Side-chain swaps in a minibinder against a LAGLIDADG homing endonuclease protein

The target was a homing endonuclease LAGLIDADG domain-containing protein from the Microgenomates group, possibly one domain of it: MNKLNPDYICGLVDGEGCFCVSISKHKTKRLGFDPRLIFEIEMIIEDKPLLETLQTTLKCGNIYILNYKRYGWRPHVKFAVKSYKDISKIIIPFFRKYPLQSKKKKDFEYFRQAYEIFEKKEHLTLEGLTKLREIQSKMNLRNKLKQSSARVRENRVPGGERSFIQQ

The starting binder had 65 residues: MLKAEEILDILNEAQLIIASAFFKKAKENGLENDEEVRKLMKEFEKEFLKDRKKWKKLIKEEEKQ

The predicted pose of the binder on its target:
């Protein structure tokens, strides 16, 4: 079975990786919000075998096929880690041991700051949510600056584009 | 006509925005660790939860109609 070298994984993540702090609405959570830590990589469908090998190598994450046919785009594939257990035990330790080399290094540091809030269970308080919102804001600003004038493809989707934006 | 659930969603988001703005201003003034500021944040959370409990009851009553 193929296994990706840690340095290769860092290079892939430096180029294509995304660290996300999400704060979504939730009907039954105590404060009405569901804060989440998400690590993901999205690539064109032809790279599905690469993301499957990554999944096997890291022993975490799920693979999703993204259909963009209504926009005339080819399908994409997404590797995503949404489990707090896997973020805590696999993703955070991996990039602490094998540091990123690009501007993504700072994104990981913000992600790690958010992780510390979760580790202390402060995300279960209103104050903790405000701290997570501040981190999320800083990370979103950095993503907009790196994308220059280009919008995330979801922003251009008529009728549904706002539902995919995590700001 | 807005349903109670839709009103709660708007209220929750507005309250998080207000709490975030308050904490940001406290931080800008060097007061993020001030005992009275942290106490006010906890009181705001208590009122937030009280409001949320009230609206969840209204949502339940609205669903029975």
């Amino acid at each position: 079975m193929n296994k990706l070298n840690p340095d290769y994984i860092c290079g892939l993540v430096d180029g294509e990786g995304c660290f996300c702090v999400s704060i979504s609405k939730h009907k039954t959570k105590r404060l009405g919000f569901d804060p989440r830590l998400i690590f993901e990589i999205e690539m064109i469908i032809e790279d599905k075998p690469l993301l499957e090998t990554l999944q096997t190598t890291l022993k975490c994450g799920n693979i999703y096929i993204l259909n963009y046919k209504r926009y005339g785009w080819r399908p994409h594939v997404k590797f995503a880690v949404k489990s707090y257990k896997d973020i805590s035990k696999i993703i955070i330790p991996f990039f602490r041991k094998y540091p990123l080399q690009s501007k993504k290094k700072k994104d990981f540091e913000y992600f790690r700051q958010a992780y510390e809030i979760f580790e202390k269970k402060e995300h279960l308080t209103l104050e903790g949510l405000t701290k997570l919102r501040e981190i999320q804001s800083k990370m979103n600003l950095r993503n907009k600056l790196k994308q220059s004038s280009a919008r995330v493809r979801e922003n251009r989707v008529p009728g549904g584009e706002r539902s995919f934006i995590q700001q | 006509m807005l349903k109670a659930e839709e009103i709660l969603d708007i209220l929750n988001e507005a309250q998080l925005i207000i709490a975030s703005a308050f904490f940001k201003k406290a931080k800008e003034n060097g007061l993020e660790n001030d005992e009275e500021v942290r106490k006010l944040m906890k009181e705001f959370e208590k009122e937030f939860l009280k409001d949320r409990k009230k609206w969840k009851k209204l949502i339940k009553e609205e669903e029975k109609q």

The target site had two parts. A helix presented Leu126, Leu129 and Thr130 among the charged Glu127, Lys131, Arg133 and Glu134. Beside it, a stretch of strand and loop presented Leu31 and Phe33 alongside the basic Lys25, Lys27 and Arg30. The binder met this surface with two helices. All structures and binding changes described here were computed, and none was measured in the laboratory.

The first design carried L16E, replacing a leucine in binder helix 1 that lay against target Phe33, Leu129 and Arg133. The swap was evaluated against the starting binder, and the prediction was strongly unfavorable. The binder could no longer be placed reliably on the target. Burying a carboxylate beside two hydrophobic side chains probably cost more than the nearby arginine could repay.

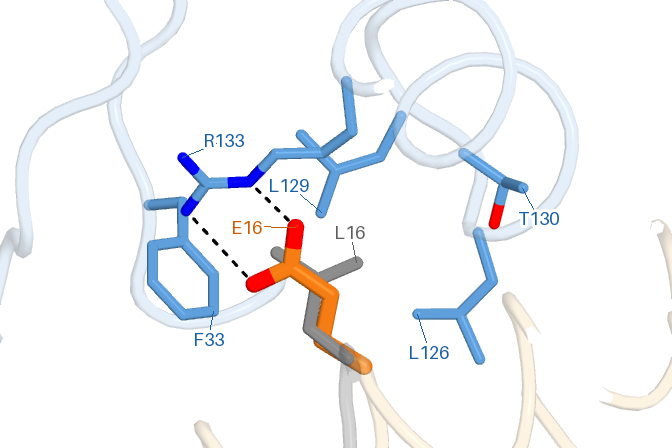
L16E is shown with the old side chain in gray, the new one in orange, and target Phe33, Leu126, Leu129, Thr130 and Arg133 in blue. These views use one predicted model apiece and draw its polar contacts as dashes; the text follows the consensus of the predictions, so the two can differ.

S20T added a methyl group to a helix 1 serine that rested on target Thr130. According to the structural model, the swap increased binding, and this design became the current lead. Thr20 kept that contact and also reached target Arg133, suggesting that a branched side chain filled the space against the target helix more fully.

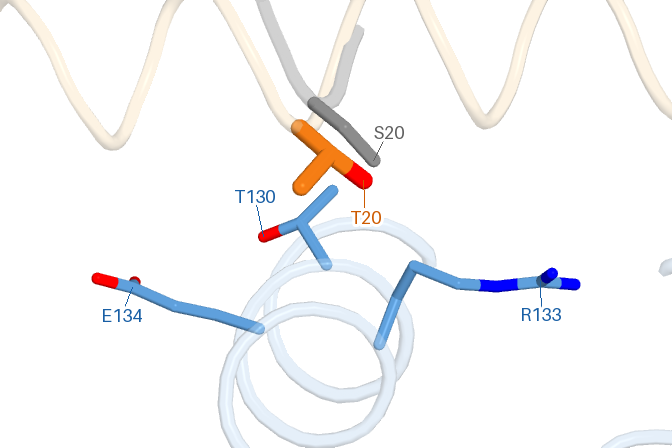
S20T is shown with target Thr130, Arg133 and Glu134.

R38K + F48Y changed two residues of binder helix 2: Arg38, which formed a salt bridge with target Glu127, and Phe48, which touched target Leu31. Predicted affinity improved, and the pair joined S20T in the current lead. Lys38 preserved the salt bridge, while Tyr48 lay against target Leu31 and Leu126 and hydrogen-bonded to the Leu31 backbone. These added contacts may have helped, but neither swap was tested alone.

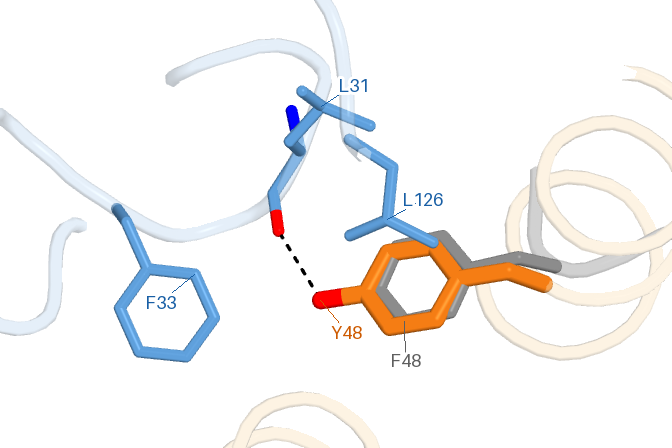
F48Y is shown with target Leu31, Phe33 and Leu126.

A19S added a hydroxyl to a helix 1 alanine that only grazed target Thr130. Its effect on binding was computed, and the call was strongly unfavorable. Ser19 contacted target Leu126, while binder Phe44 and Tyr48 both lost touch with that leucine. A polar group here may have disrupted the hydrophobic cluster around it.

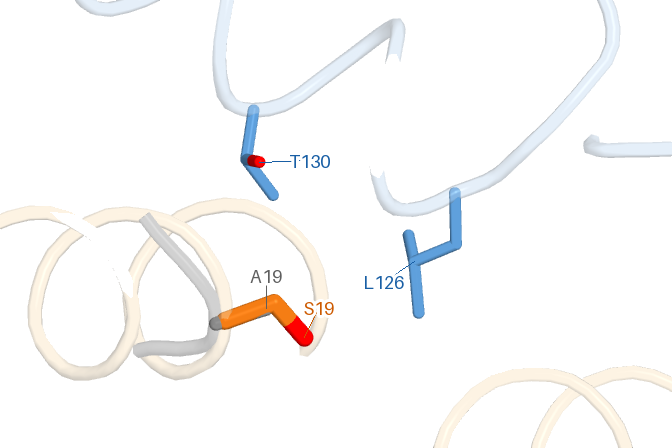
A19S is shown with target Leu126 and Thr130.

E45T replaced a helix 2 glutamate that formed a salt bridge with target Arg30, touched Leu31 and Leu126, and hydrogen-bonded to the Leu126 backbone. In the model, binding decreased sharply. Thr45 only brushed target Leu126, and binder Lys38 and Met41 both disengaged from target Glu127. Threonine probably lacked the reach and charge to tie the two parts of the site together.

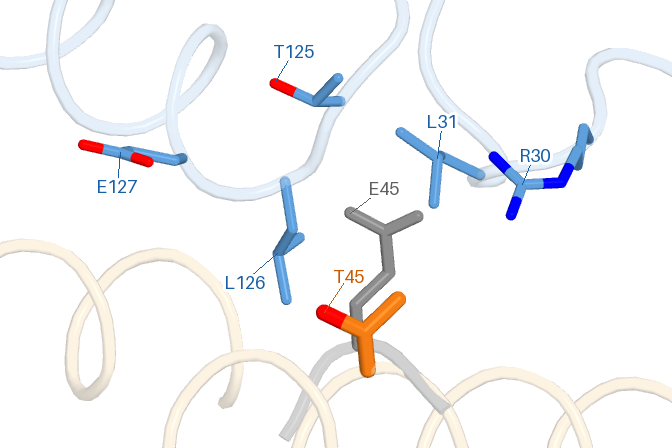
E45T is shown with target Arg30, Leu31, Thr125, Leu126 and Glu127.

R52N shortened a helix 2 residue that lay on target Leu31 and hydrogen-bonded to the backbone of Lys27, Lys29 and Arg30 in the same loop. Predicted affinity stayed close to that of the current lead, which was retained. Asn52 made no consistent contact with the target, so the arginine's hydrogen bonds apparently gave little net benefit, perhaps because water could satisfy the loop equally well.

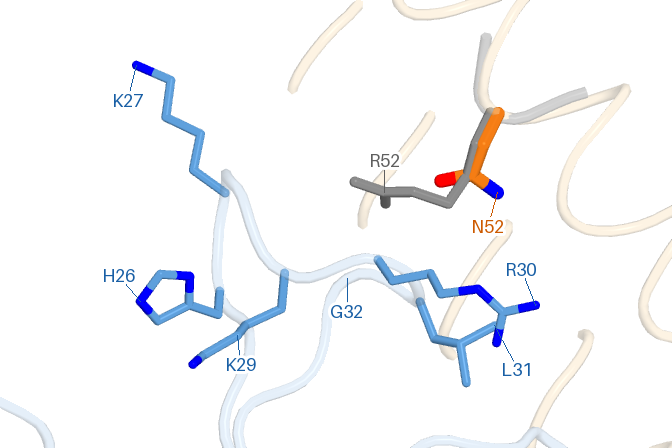
R52N is shown with target His26, Lys27, Lys29, Arg30, Leu31 and Gly32.

F23M replaced a helix 1 ring that sat against target Glu127 and Lys131. The swap was assessed for binding, and the prediction was favorable, so it entered the current lead. Met23 touched target Glu127 and Thr130, and binder Met41 gained contact with target Leu126, although binder Lys27 lost its salt bridge to target Glu134. The flexible methionine may have let both binder helices settle more snugly on the target helix.

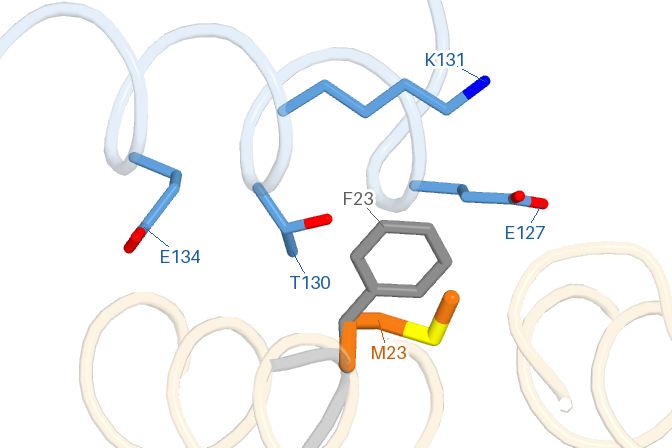
F23M is shown with target Glu127, Thr130, Lys131 and Glu134.

M41Q put an amide in place of the helix 2 methionine that now spanned target Leu126 and Glu127. According to the model, binding decreased. Gln41 scarcely reached Glu127, binder Met23 lost its contacts with the target helix, and binder Lys38 lost its salt bridge. The two side chains are similar in length, so the loss of hydrophobic character was the likely cause.

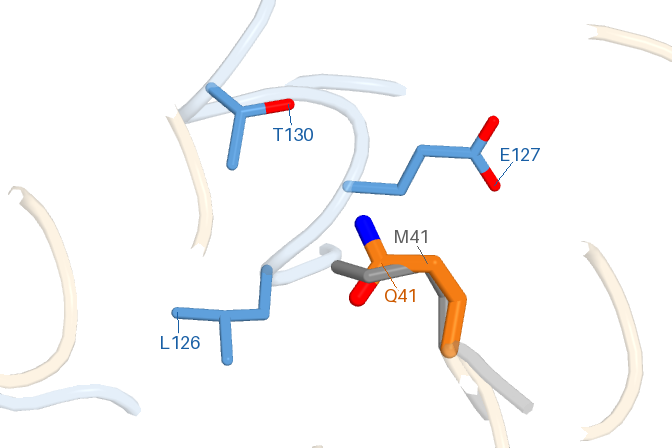
M41Q is shown with target Leu126, Glu127 and Thr130.

D9S removed the charge from a helix 1 residue that leaned on target Lys25. Expected affinity showed no real departure from the current lead, and the swap was not kept. Ser9 made only a glancing contact, while binder Glu13 moved against Lys25 and may have compensated.

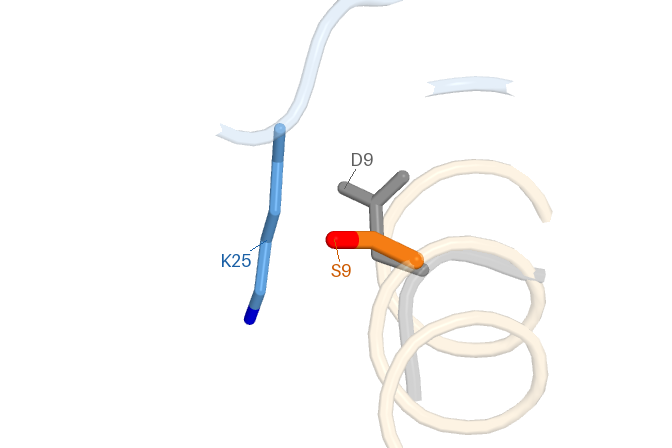
D9S is shown with target Lys25.

E5Q + R52K altered binder Glu5, which grazed target Lys27 from helix 1, and binder Arg52, which held the target loop backbone and touched Leu31. The computed verdict on binding was unfavorable. Gln5 rested on target Lys27. Lys52 kept hydrogen bonds to target Lys29 and Arg30 but left Lys27 and Leu31, and binder Tyr48 lost target Leu126. Since asparagine had been tolerated at position 52, lost arginine contacts alone were a poor explanation, and the decline could not be assigned to either swap.

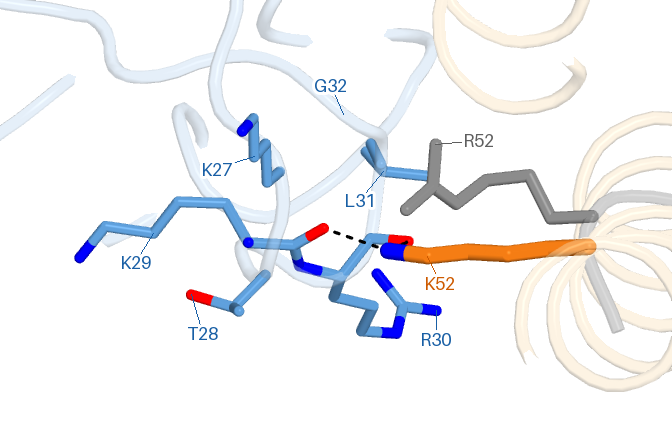
R52K is shown with the target loop from Lys27 to Gly32.

T20V + K56L replaced binder Thr20, which sat on target Thr130 and Arg133, and Lys56 of binder helix 2, which skimmed target Lys27. Modelled binding was essentially unaffected, and the current lead stood. Val20 reproduced the threonine's contacts, and Leu56 remained peripheral. Valine has threonine's shape without its hydroxyl, which suggested that shape mattered more than hydrogen bonding at position 20.

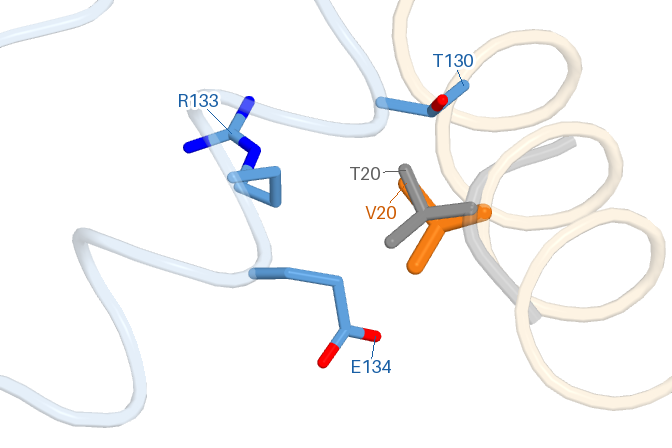
T20V is shown with target Thr130, Arg133 and Glu134.

K24R + K38R exchanged two binder lysines, Lys24 in helix 1, just within reach of target Glu134, and Lys38, paired with target Glu127. Predicted affinity was about level with the current lead, so neither swap was adopted. Each arginine lay against its glutamate and formed a salt bridge. The added bridge brought no evident gain, possibly because surface ion pairs compete with water.

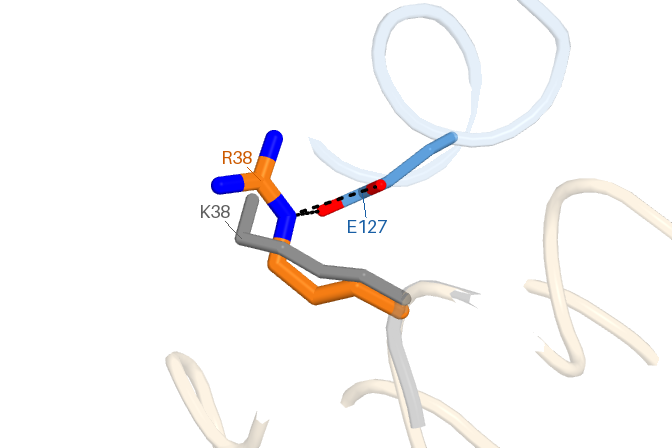
K38R is shown with target Glu127.

N12Q + Y48M changed Asn12 in binder helix 1, which touched target Phe33, and binder Tyr48, which contacted target Leu31 and Leu126. The pair was evaluated, the predicted effect was neutral, and the current lead remained. Gln12 stayed on Phe33, while Met48 kept only Leu126. The tyrosine's hydrogen bond to the Leu31 backbone therefore seemed dispensable, at least alongside Gln12.

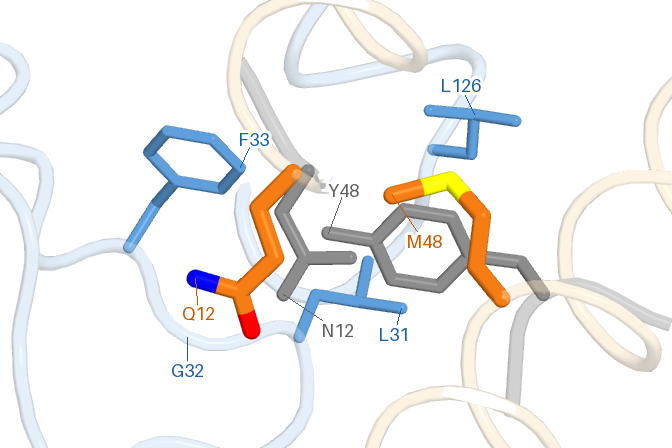
N12Q + Y48M is shown with target Leu31, Gly32, Phe33 and Leu126.

R52W placed an indole ring where binder Arg52 had met the target loop backbone and Leu31. According to the structural model, binding fell steeply. Trp52 lay on target Leu31 and Gly32 without the backbone hydrogen bonds. Asparagine had given up those bonds at no apparent cost, so the rigid bulk of tryptophan was the more plausible problem, though the contacts did not establish this.

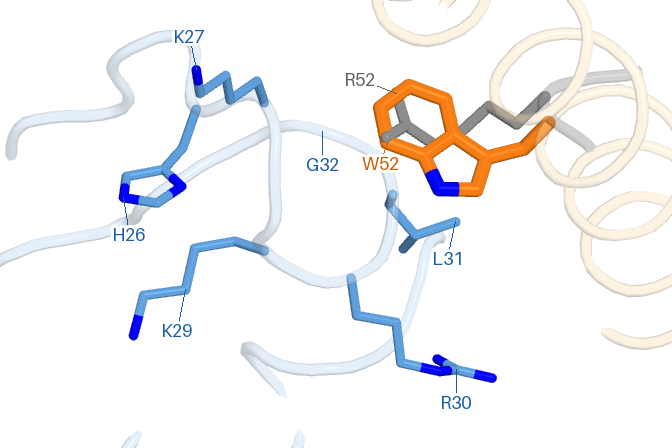
R52W is shown with target His26, Lys27, Lys29, Arg30, Leu31 and Gly32.

K24I + M41R replaced binder Lys24, at the edge of target Glu134, and binder Met41, which covered target Leu126 and Glu127. Predicted affinity declined from the current lead. Ile24 touched Glu134, and Arg41 formed a salt bridge with Glu127 and a hydrogen bond to target Thr130 but left Leu126. Binder Met23 and Lys38 both lost Glu127. The swaps were not separated, but the resemblance to M41Q suggested that polar contacts could not replace hydrophobic packing at position 41.

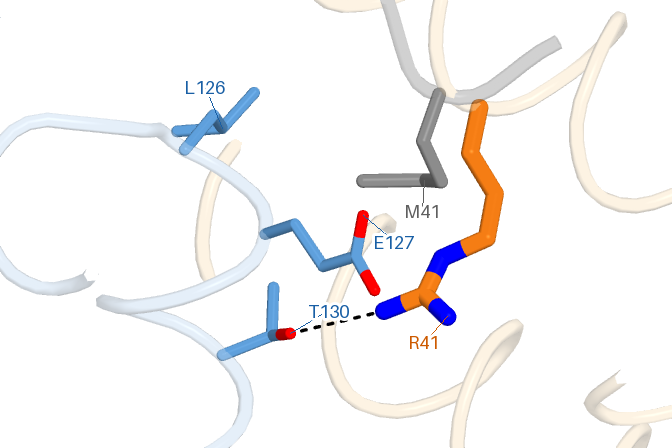
M41R is shown with target Leu126, Glu127 and Thr130.

E5T + D9N neutralized two acids of binder helix 1, Glu5 near target Lys27 and Asp9 against target Lys25. The computed effect on binding was neutral, and the pair was set aside. Thr5 had no persistent contact, while Asn9 stayed on Lys25. Negative charge at this end of the helix appeared to matter little, in agreement with D9S.

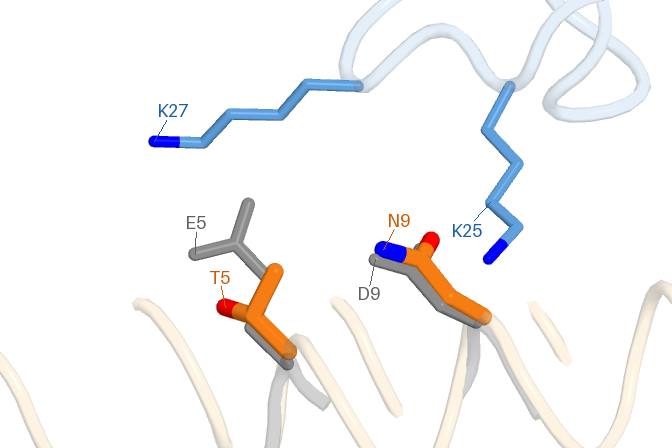
E5T + D9N is shown with target Lys25 and Lys27.

K56W enlarged the helix 2 residue that lightly touched target Lys27. The model left binding about unchanged, and the swap was not carried forward. Trp56 did rest against that lysine, but contact with a flexible side chain at the rim of the site probably offered little.

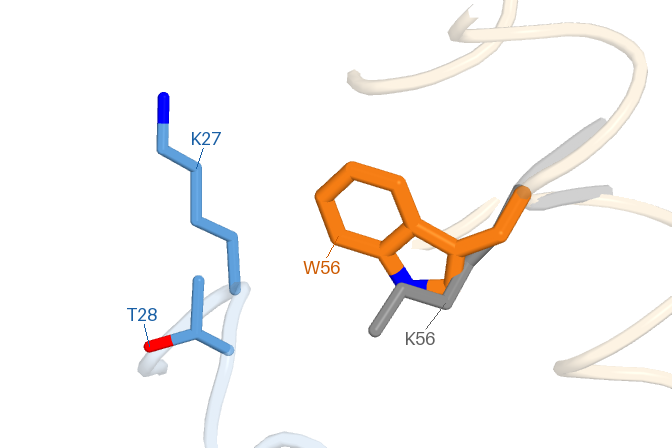
K56W is shown with target Lys27 and Thr28.

The best design overall was S20T + F23M + R38K + F48Y, which had a confidently modelled interface and far better predicted binding than the starting binder: MLKAEEILDILNEAQLIIATAFMKKAKENGLENDEEVKKLMKEFEKEYLKDRKKWKKLIKEEEKQ

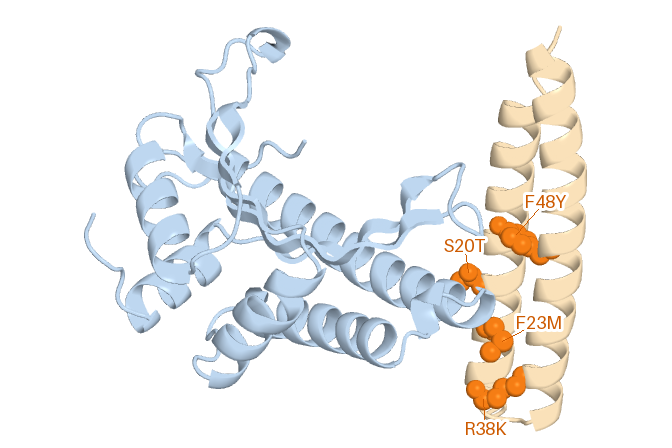
The whole final complex is shown with the target in pale blue, the binder in pale orange, and the side chains that differ from the start as orange spheres.

Taken together, the predictions favored a closely fitted hydrophobic core over target Leu31, Phe33, Leu126, Leu129 and Thr130. On binder helix 1, this meant leucine at 16, a small nonpolar alanine at 19, a branched residue such as threonine or valine at 20, and methionine in preference to phenylalanine at 23. On helix 2, it meant methionine at 41 and a large side chain reaching target Leu126 from 48, where tyrosine and methionine both served in paired swaps. Binder Phe44 and Leu49 completed this surface but were never varied.

Among polar binder residues, the predictions most clearly favored Glu45, which linked target Arg30 to the Leu126 backbone. Either lysine or arginine at 38 paired with target Glu127, and position 52 accepted arginine or asparagine. Binder positions 5, 9, 12, 24 and 56 each tolerated some change without an evident gain. The changes to avoid, as predicted, were a negative charge at 16, polar groups at 19 or 41, a short uncharged residue at 45, and a bulky aromatic ring at 52.